# Shaping a minibinder against a DUF3768 protein

The surface we are looking at consists of a largely hydrophobic helix face, a neighbouring strand and some adjoining loops. It belongs to our target, a DUF3768 domain-containing protein from Alphaproteobacteria, and a 64-residue minibinder is modelled across it. The structures are computed, and every effect on binding comes from calculation rather than experiment.

Here is the target: MSGLWELEHVFDAAHCHQCQGTTKLDWVPSQALQNRRVRALNDRFRTKGLGNGTVTLTQGVQEAGQAFILATIYAVRTFSDFSEDNDPWGEHDFGAVEIDGQKVFWKLDYYDPSLEQGSENPANDALTHRVLTIMLASEY

And here is the starting binder: MIKFPKKSKPASTINYKQLDKFLTHAEKYLKKTGKINKSSFNTKTIKKIIKEMEKEGIYLKFLQ

This is the structural model for those sequences.
């Protein structure tokens, strides 16, 4: 039993809702597996700065000064207050923090490596450039 | 507000080496003062951490 559970990473046609009704199998992961893979890459980039991506600060965040920027980045990197209410898909791609009474939003968006269009597969870091945007709530 | 053009420049250049130094000192400071709670993290605390780093000869060039 134990060794066969790694097969969820090879083929998951039984969970592929988009594959139903076709005469050719298109190998795709289940939505749950896709979400878990995206979450892991999102968390790695957000909390460790690893992977393909850019951190972007909006004008309001930049104008608040160095201490505010550092407080905000630290708060975003250490954010863990995800729930079914605020993160129903489990991707860890959005959150809110508060610095000096200022509410700040952060979000991840997924682009192709050339930043010309959306990523073809956000679960594949080689095909994805992540943009973590940090903004004041008033800018959202 | 933020557009993602073909050559989008990050709004800031993040020096990860400097950021790692800051995060390390921030963790030490929060453990030493007993302020591990994220809700107590504010610009006043950040300024104290920066001052402690400067006392150790570490000067951040973050976002310059």
């Amino acid at each position: 039993m134990s060794g066969l559970w790694e097969l969820e990473h090879v083929f998951d046609a039984a969970h592929c809702h988009q594959c139903q009704g076709t005469t050719k199998l298109d190998w795709v992961p289940s939505q749950a597996l896709q979400n878990r893979r995206v979450r892991a890459l999102n968390d790695r980039f957000r909390t460790k700065g690893l992977g393909n991506g850019t951190v972007t600060l909006t004008q309001g965040v930049q104008e608040a000064g160095q201490a505010f920027i550092l407080a905000t980045i630290y708060a975003v990197r250490t954010f863990s207050d995800f729930s079914e209410d605020n993160d129903p898909w489990g991707e860890h791609d959005f959150g809110a923090v508060e610095i000096d009474g200022q509410k700040v939003f952060w979000k991840l968006d997924y682009y192709d490596p050339s930043l010309e269009q959306g990523s073809e597969n956000p679960a594949n870091d080689a095909l994805t450039h992540r943009v973590l945007t940090i903004m004041l709530a008033s800018e959202y | 507000m933020i557009k993602f053009p073909k050559k989008s420049k990050p709004a800031s250049t993040i020096n990860y080496k400097q950021l790692d130094k800051f995060l390390t000192h921030a963790e030490k400071y929060l453990k030493k003062t007993g302020k591990i709670n994220k809700s107590s993290f504010n610009t006043k605390t950040i300024k104290k951490i920066i001052k402690e780093m400067e006392k150790e000869g570490i000067y951040l060039k973050f976002l310059q």

Each round mutates the running best, which is initially this starting binder.

## 1. Positions 46 and 62

We begin with I to G at position 46 and F to A at position 62, and the result is a large predicted loss. The binder's I46 originally rests on the target's A67, L70 and A71, and its F62 on I69, L70 and I73. With both cut back, the model finds no reliable placement. Lost hydrophobic cover is a plausible cause, and glycine may also loosen the binder's third helix.

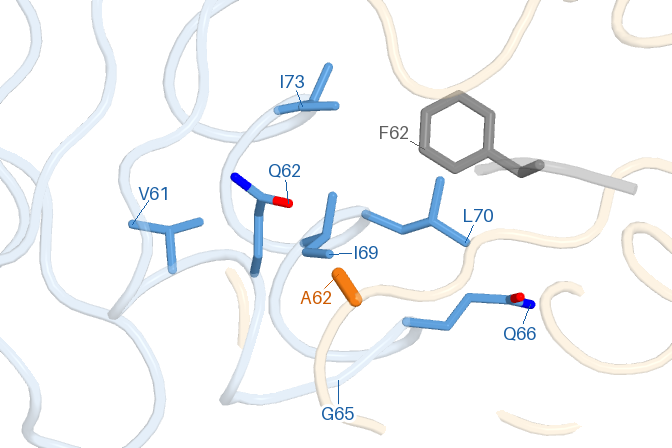
F to A at position 62, laid onto the earlier pose near the target's I69, L70 and I73, with the old side chain gray, the new one orange and target residues blue. Each close-up shows one of several predicted models, with close polar atoms joined by dashes; the discussion ignores those that don't recur across predictions.

## 2. Positions 30 and 42

L to Y at position 30 and N to S at position 42 are predicted to weaken binding greatly. The binder's L30 starts against the target's Y74, while its N42 just grazes A71 and D100. The variant cannot be placed with confidence, so we cannot say which mutation matters.

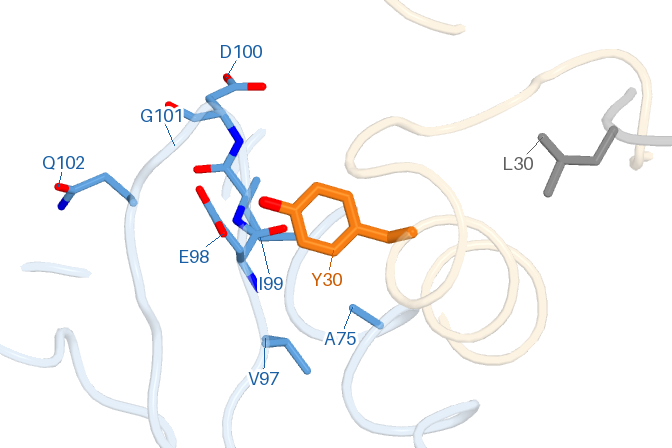
L to Y at position 30, laid onto the earlier pose near the target's A75, I99 and D100.

## 3. Positions 1 and 38

With M to F at position 1 and K to Y at position 38, predicted binding hardly moves. Position 1 stays off the target. The new tyrosine lies against the target's Y74 and T78, where lysine only brushed T78. But the binder's Y16 leaves the target's G49 and its L19 leaves R77, perhaps cancelling any benefit.

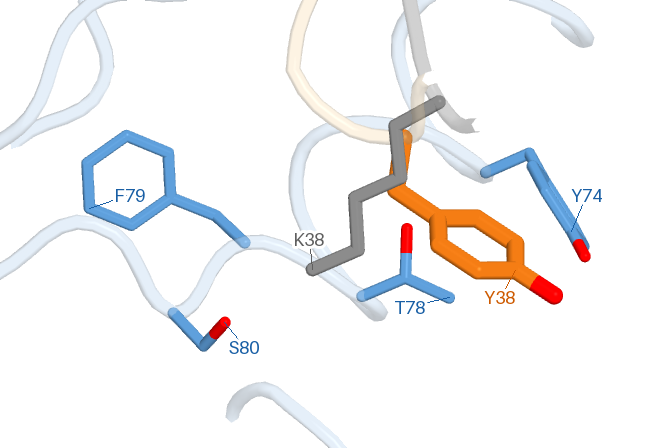
K to Y at position 38, with the target's Y74 and T78.

## 4. Positions 14 and 26

I to M at position 14 and A to L at position 26 make little predicted difference. On the binder's strand, methionine keeps the target's I73 and exchanges V55 for L57. Leucine meets the target's Y74, as alanine does, so the extra bulk finds no new partner.

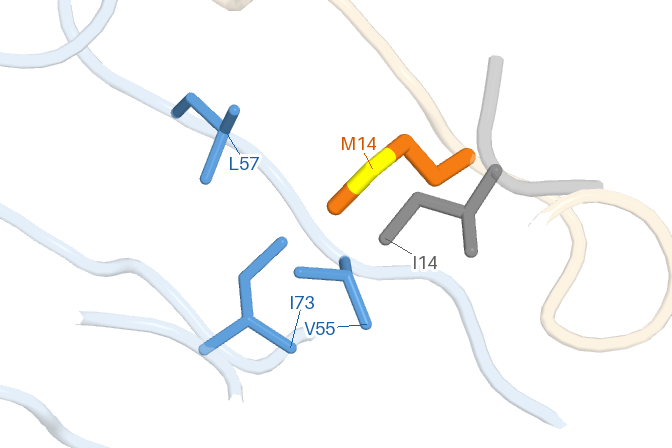
I to M at position 14, with the target's V55, L57 and I73.

## 5. Positions 2, 38 and 62

Next come I to L at position 2, K to S at position 38 and F to K at position 62, and predicted binding is about level. Neither 2 nor 38 now holds a target contact. Lysine at 62 gives up the target's I69, L70 and I73 and merely skims Q66. A new backbone hydrogen bond from the binder's I14 to the target's V55 may help compensate. Either way, F62 looks replaceable.

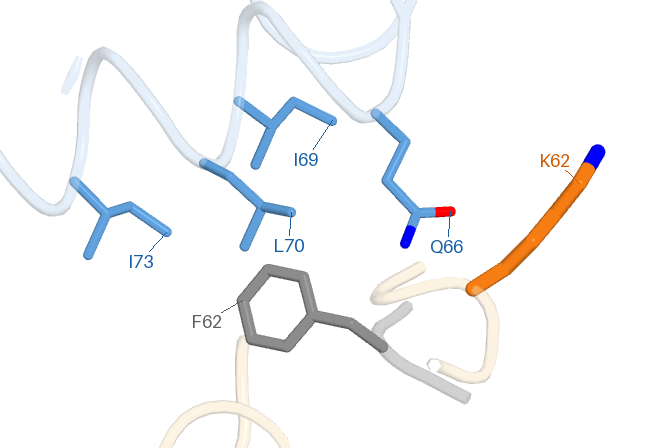
F to K at position 62, with the target's Q66, I69, L70 and I73.

## 6. Positions 11 and 43

A to K at position 11 with T to N at position 43 gives a poorer predicted binder. The binder's A11 normally touches the target's T56 and L57. Its T43 nestles against A67 and F68 and hydrogen-bonds to D100. Either snug site might resent a longer side chain, but without a trustworthy pose that remains a guess.

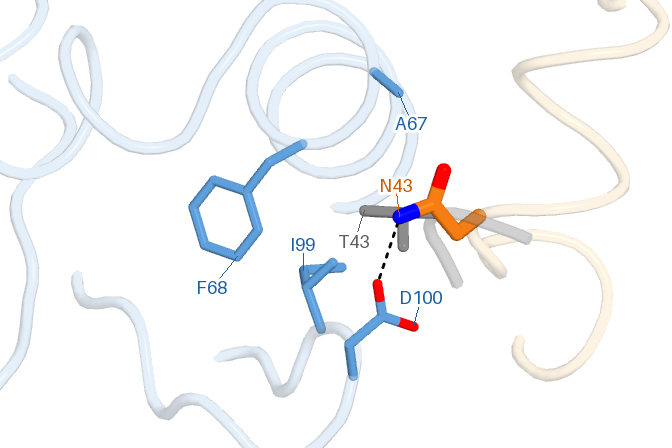
T to N at position 43, with the target's A67, F68 and D100.

## 7. Positions 12 and 16

S to A at position 12 and Y to I at position 16 are expected to help. Serine only brushes the target's strand, whereas alanine forms a backbone hydrogen bond with L57 and touches Q62. Isoleucine trades the target's G49 and R77 for the hydrophobic F45. The binder's A11 also bonds to the backbone of the target's L57, suggesting closer strand pairing. This becomes the running best.

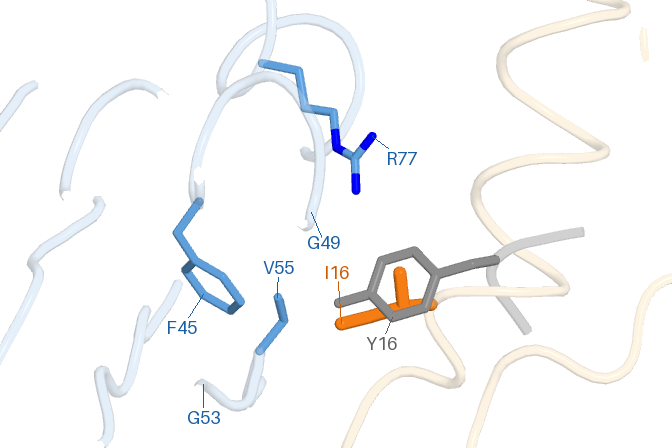
Y to I at position 16, with the target's F45, G49 and R77.

## 8. Positions 1 and 14

M to S at position 1 together with I to V at position 14 brings a predicted gain. Serine drops a faint contact with the target's L115. Valine keeps isoleucine's backbone bond to the target's V55 and its packing with V55, L57 and I73. Valine suits strands, but the contacts do not explain the gain. We carry both forward.

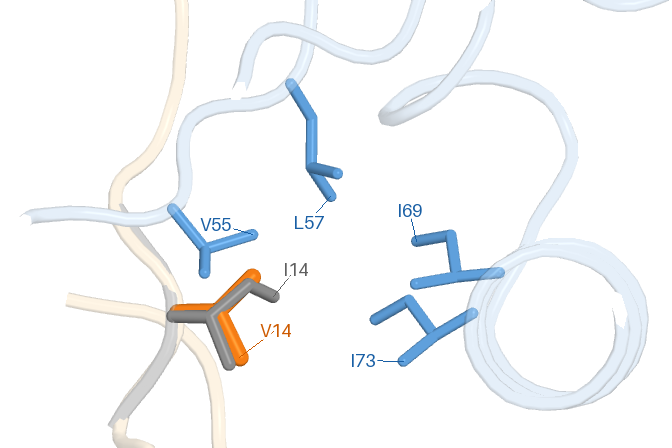
I to V at position 14, with the target's V55, L57 and I73.

## 9. Positions 5 and 23

P to L at position 5 and L to F at position 23 are predicted to strengthen binding. Position 5 stays clear of the target. At 23, leucine's contacts with the target's Y74 and R77 give way to a ring against I73 and Y74, plausibly a better hydrophobic match. The binder's K38 also gains a hydrogen bond to the backbone of the target's T78. Both mutations join the running best.

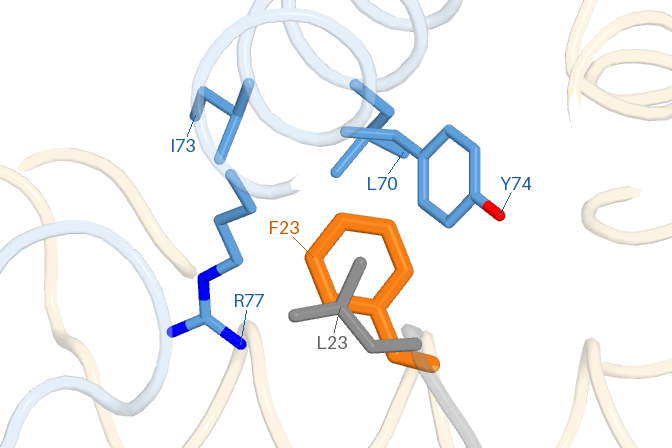
L to F at position 23, with the target's I73, Y74 and R77.

## 10. Positions 14, 38 and 43

V to F at position 14, K to D at position 38 and T to V at position 43 are expected to hurt badly. Phenylalanine adds the target's I69 to its neighbours, though it may crowd the site. Aspartate loses the bond to the target's T78. Valine resembles threonine but lacks its hydroxyl, and the hydrogen bond to the target's D100 disappears. Any of these could contribute.

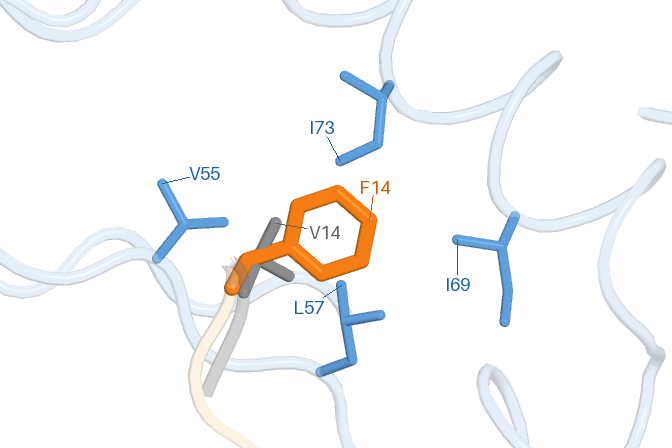
V to F at position 14, with the target's V55, L57, I69 and I73.

## 11. Positions 22 and 37

After F to Y at position 22 and N to S at position 37, the design is predicted to bind far more weakly. Tyrosine still meets the target's L70, and serine loses only a glancing touch on Y74. The contacts explain little, though a hydroxyl may be costly in such greasy surroundings.

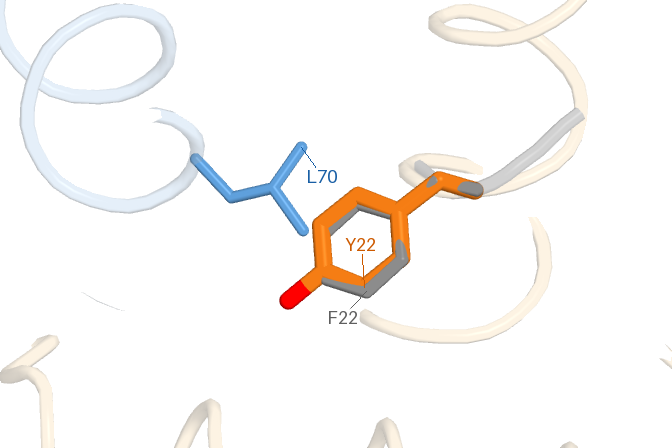
F to Y at position 22, with the target's L70.

## 12. Positions 22 and 60

F to E at position 22 with L to M at position 60 produces a large predicted loss. Methionine settles more fully onto the target's L70, but glutamate lets go of it, and the binder's K38 leaves the target's T78. A charged side chain is probably a poor substitute for a ring against leucine.

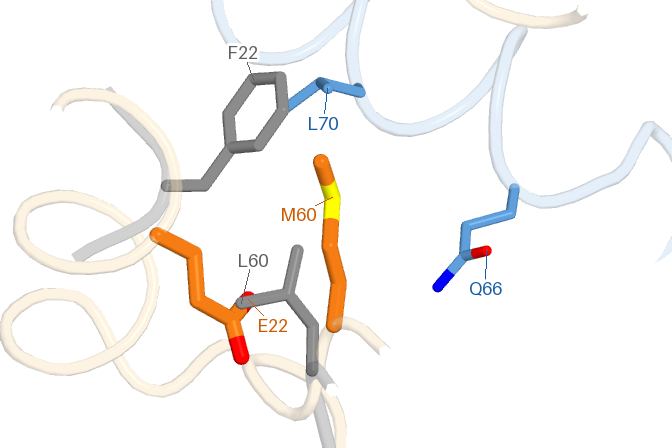
L to M at position 60 and F to E at position 22, with the target's Q66 and L70.

## 13. Positions 9 and 46

K to L at position 9 and I to A at position 46 leave predicted binding essentially unchanged. Position 9 shifts from the target's Q59 to T58. Alanine keeps the target's A67 but loses L70 and A71. New hydrogen bonds, from the binder's P10 to the target's Q59 and from its E27 to Y74, may offset that. We keep the running best.

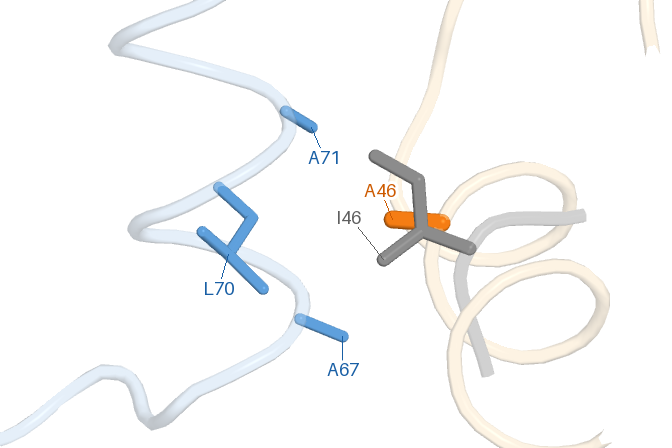
I to A at position 46, with the target's A67, L70 and A71.

## 14. Positions 10, 19 and 37

P to K at position 10, L to I at position 19 and N to T at position 37 yield a better predicted binder. Lysine retains the backbone hydrogen bond to the target's Q62 and adds contact with Q59. Isoleucine stays on the target's I73, and threonine slips away from Y74. The Q59 contact is a possible explanation, though nothing isolates it. All three go forward.

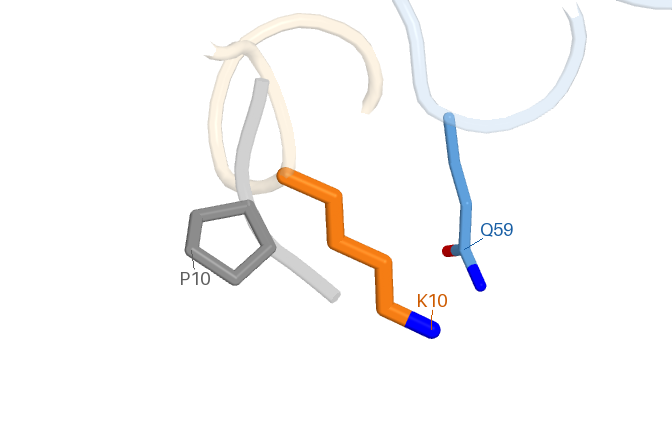
P to K at position 10, with the target's Q59.

## 15. Positions 7 and 12

K to E at position 7 and A to S at position 12 have no clear predicted effect. Position 7 has no lasting target contact either way. Serine preserves the backbone bond to the target's L57 and adds a hydrogen bond to Q62. Since serine serves about as well, round 7's gain may owe more to position 16.

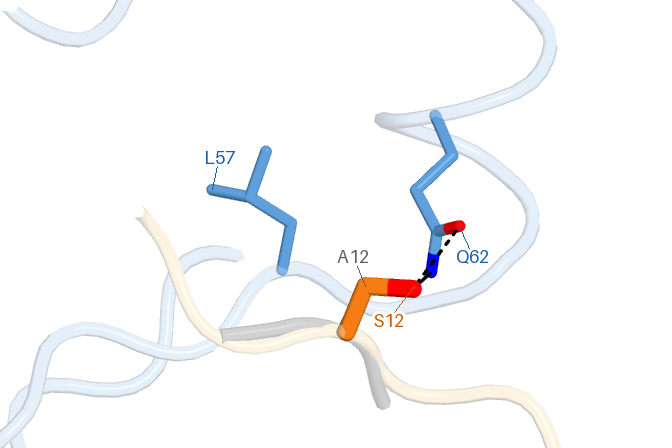
A to S at position 12, with the target's L57 and Q62.

## 16. Positions 23 and 47

With F to L at position 23 and K to E at position 47, the binder is predicted to bind more weakly. Leucine abandons the target's I73 for R77, keeping Y74, while position 47 stays on A67. A new salt bridge from the binder's K38 to the target's D81 does not rescue it. This mirrors round 9 and supports a ring at 23, though the charge reversal may contribute.

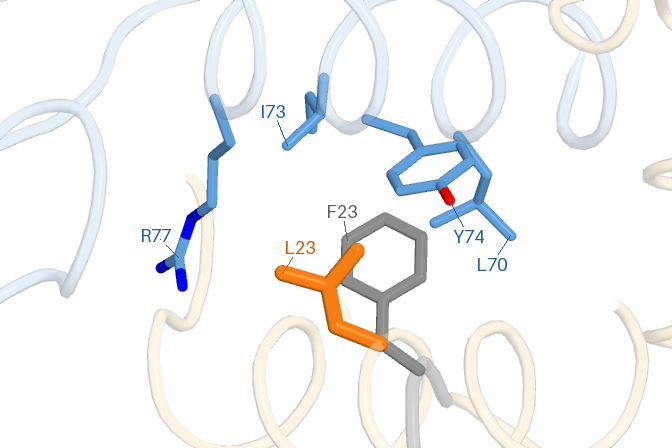
F to L at position 23, with the target's I73, Y74 and R77.

## 17. Positions 22 and 46

F to L at position 22 and I to A at position 46 make a much poorer predicted binder. Both still reach the target's L70, although alanine loses A71. Meanwhile the binder's V14 and F23 lose the target's I73, and its F62 loses L70. Alanine at 46 is tolerated in round 13, so suspicion falls on position 22, or on shrinking both together.

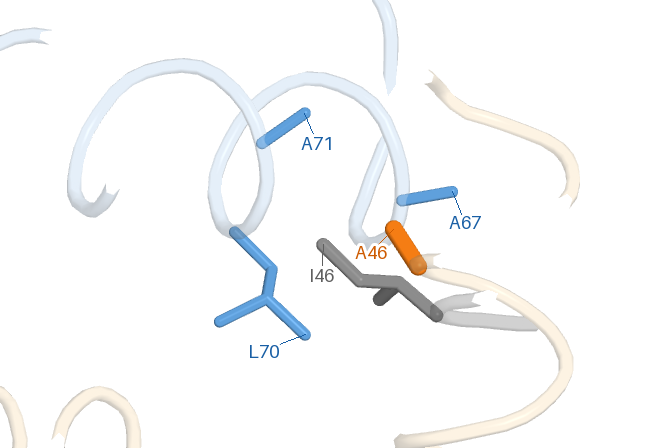
I to A at position 46, with the target's A67, L70 and A71.

## 18. Positions 19 and 41

For I to V at position 19 and F to L at position 41, the prediction is little change. Valine still touches the target's I73 and leucine its Y74, so smaller hydrophobic side chains appear adequate here. The running best stays.

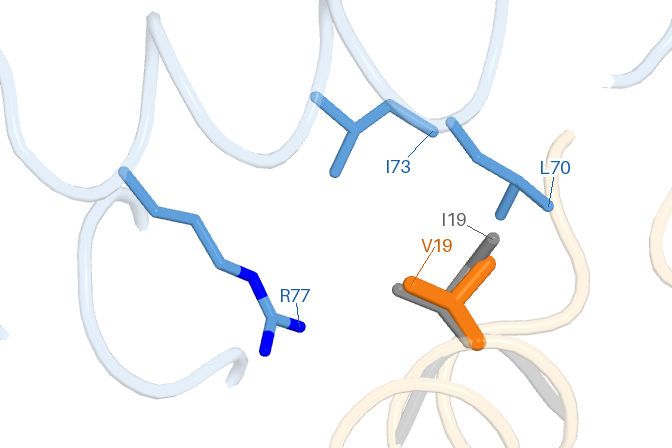
I to V at position 19, with the target's L70, I73 and R77.

## What this target wants

The overall best comes from round 14 and includes the mutations from rounds 7, 8 and 9. It has a confidently modelled interface and is predicted to bind far more tightly than the start.

Its sequence is: SIKFLKKSKKAATVNIKQIDKFFTHAEKYLKKTGKITKSSFNTKTIKKIIKEMEKEGIYLKFLQ

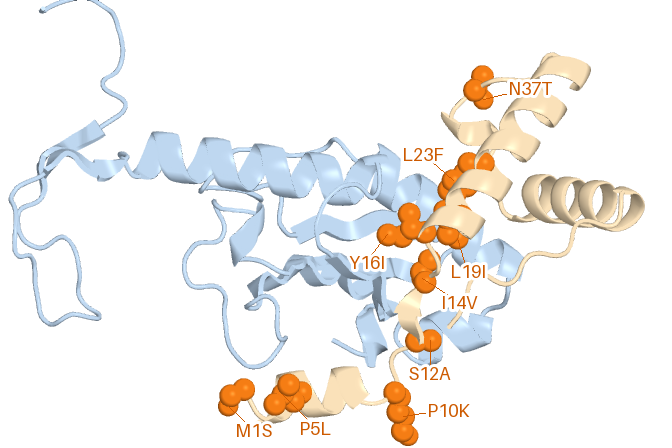
The whole final complex, with the target pale blue, the binder pale orange and side chains that differ from the start as orange spheres.

Because mutations arrive in groups, individual preferences remain inferences. The predictions favor a binder strand paired with the target's V55 and L57, with alanine or serine at binder position 12 and a compact valine at 14. Isoleucine at 16 extends this patch to the target's F45.

Along the target's helix, they favor hydrophobic cover: phenylalanine at binder position 22 over L70, and another at 23 over I73 and Y74. Binder positions 19, 41, 46 and 62 add to that cover but appear more forgiving. At the edges, the best model has the binder's T43 hydrogen-bonded to the target's D100, its D20 salt-bridged to R77, and its K10 against Q59.

The predictions argue against replacing the binder's F22 or T43, since every variant that does so is a poorer predicted binder, and against trimming 46 together with 22 or 62.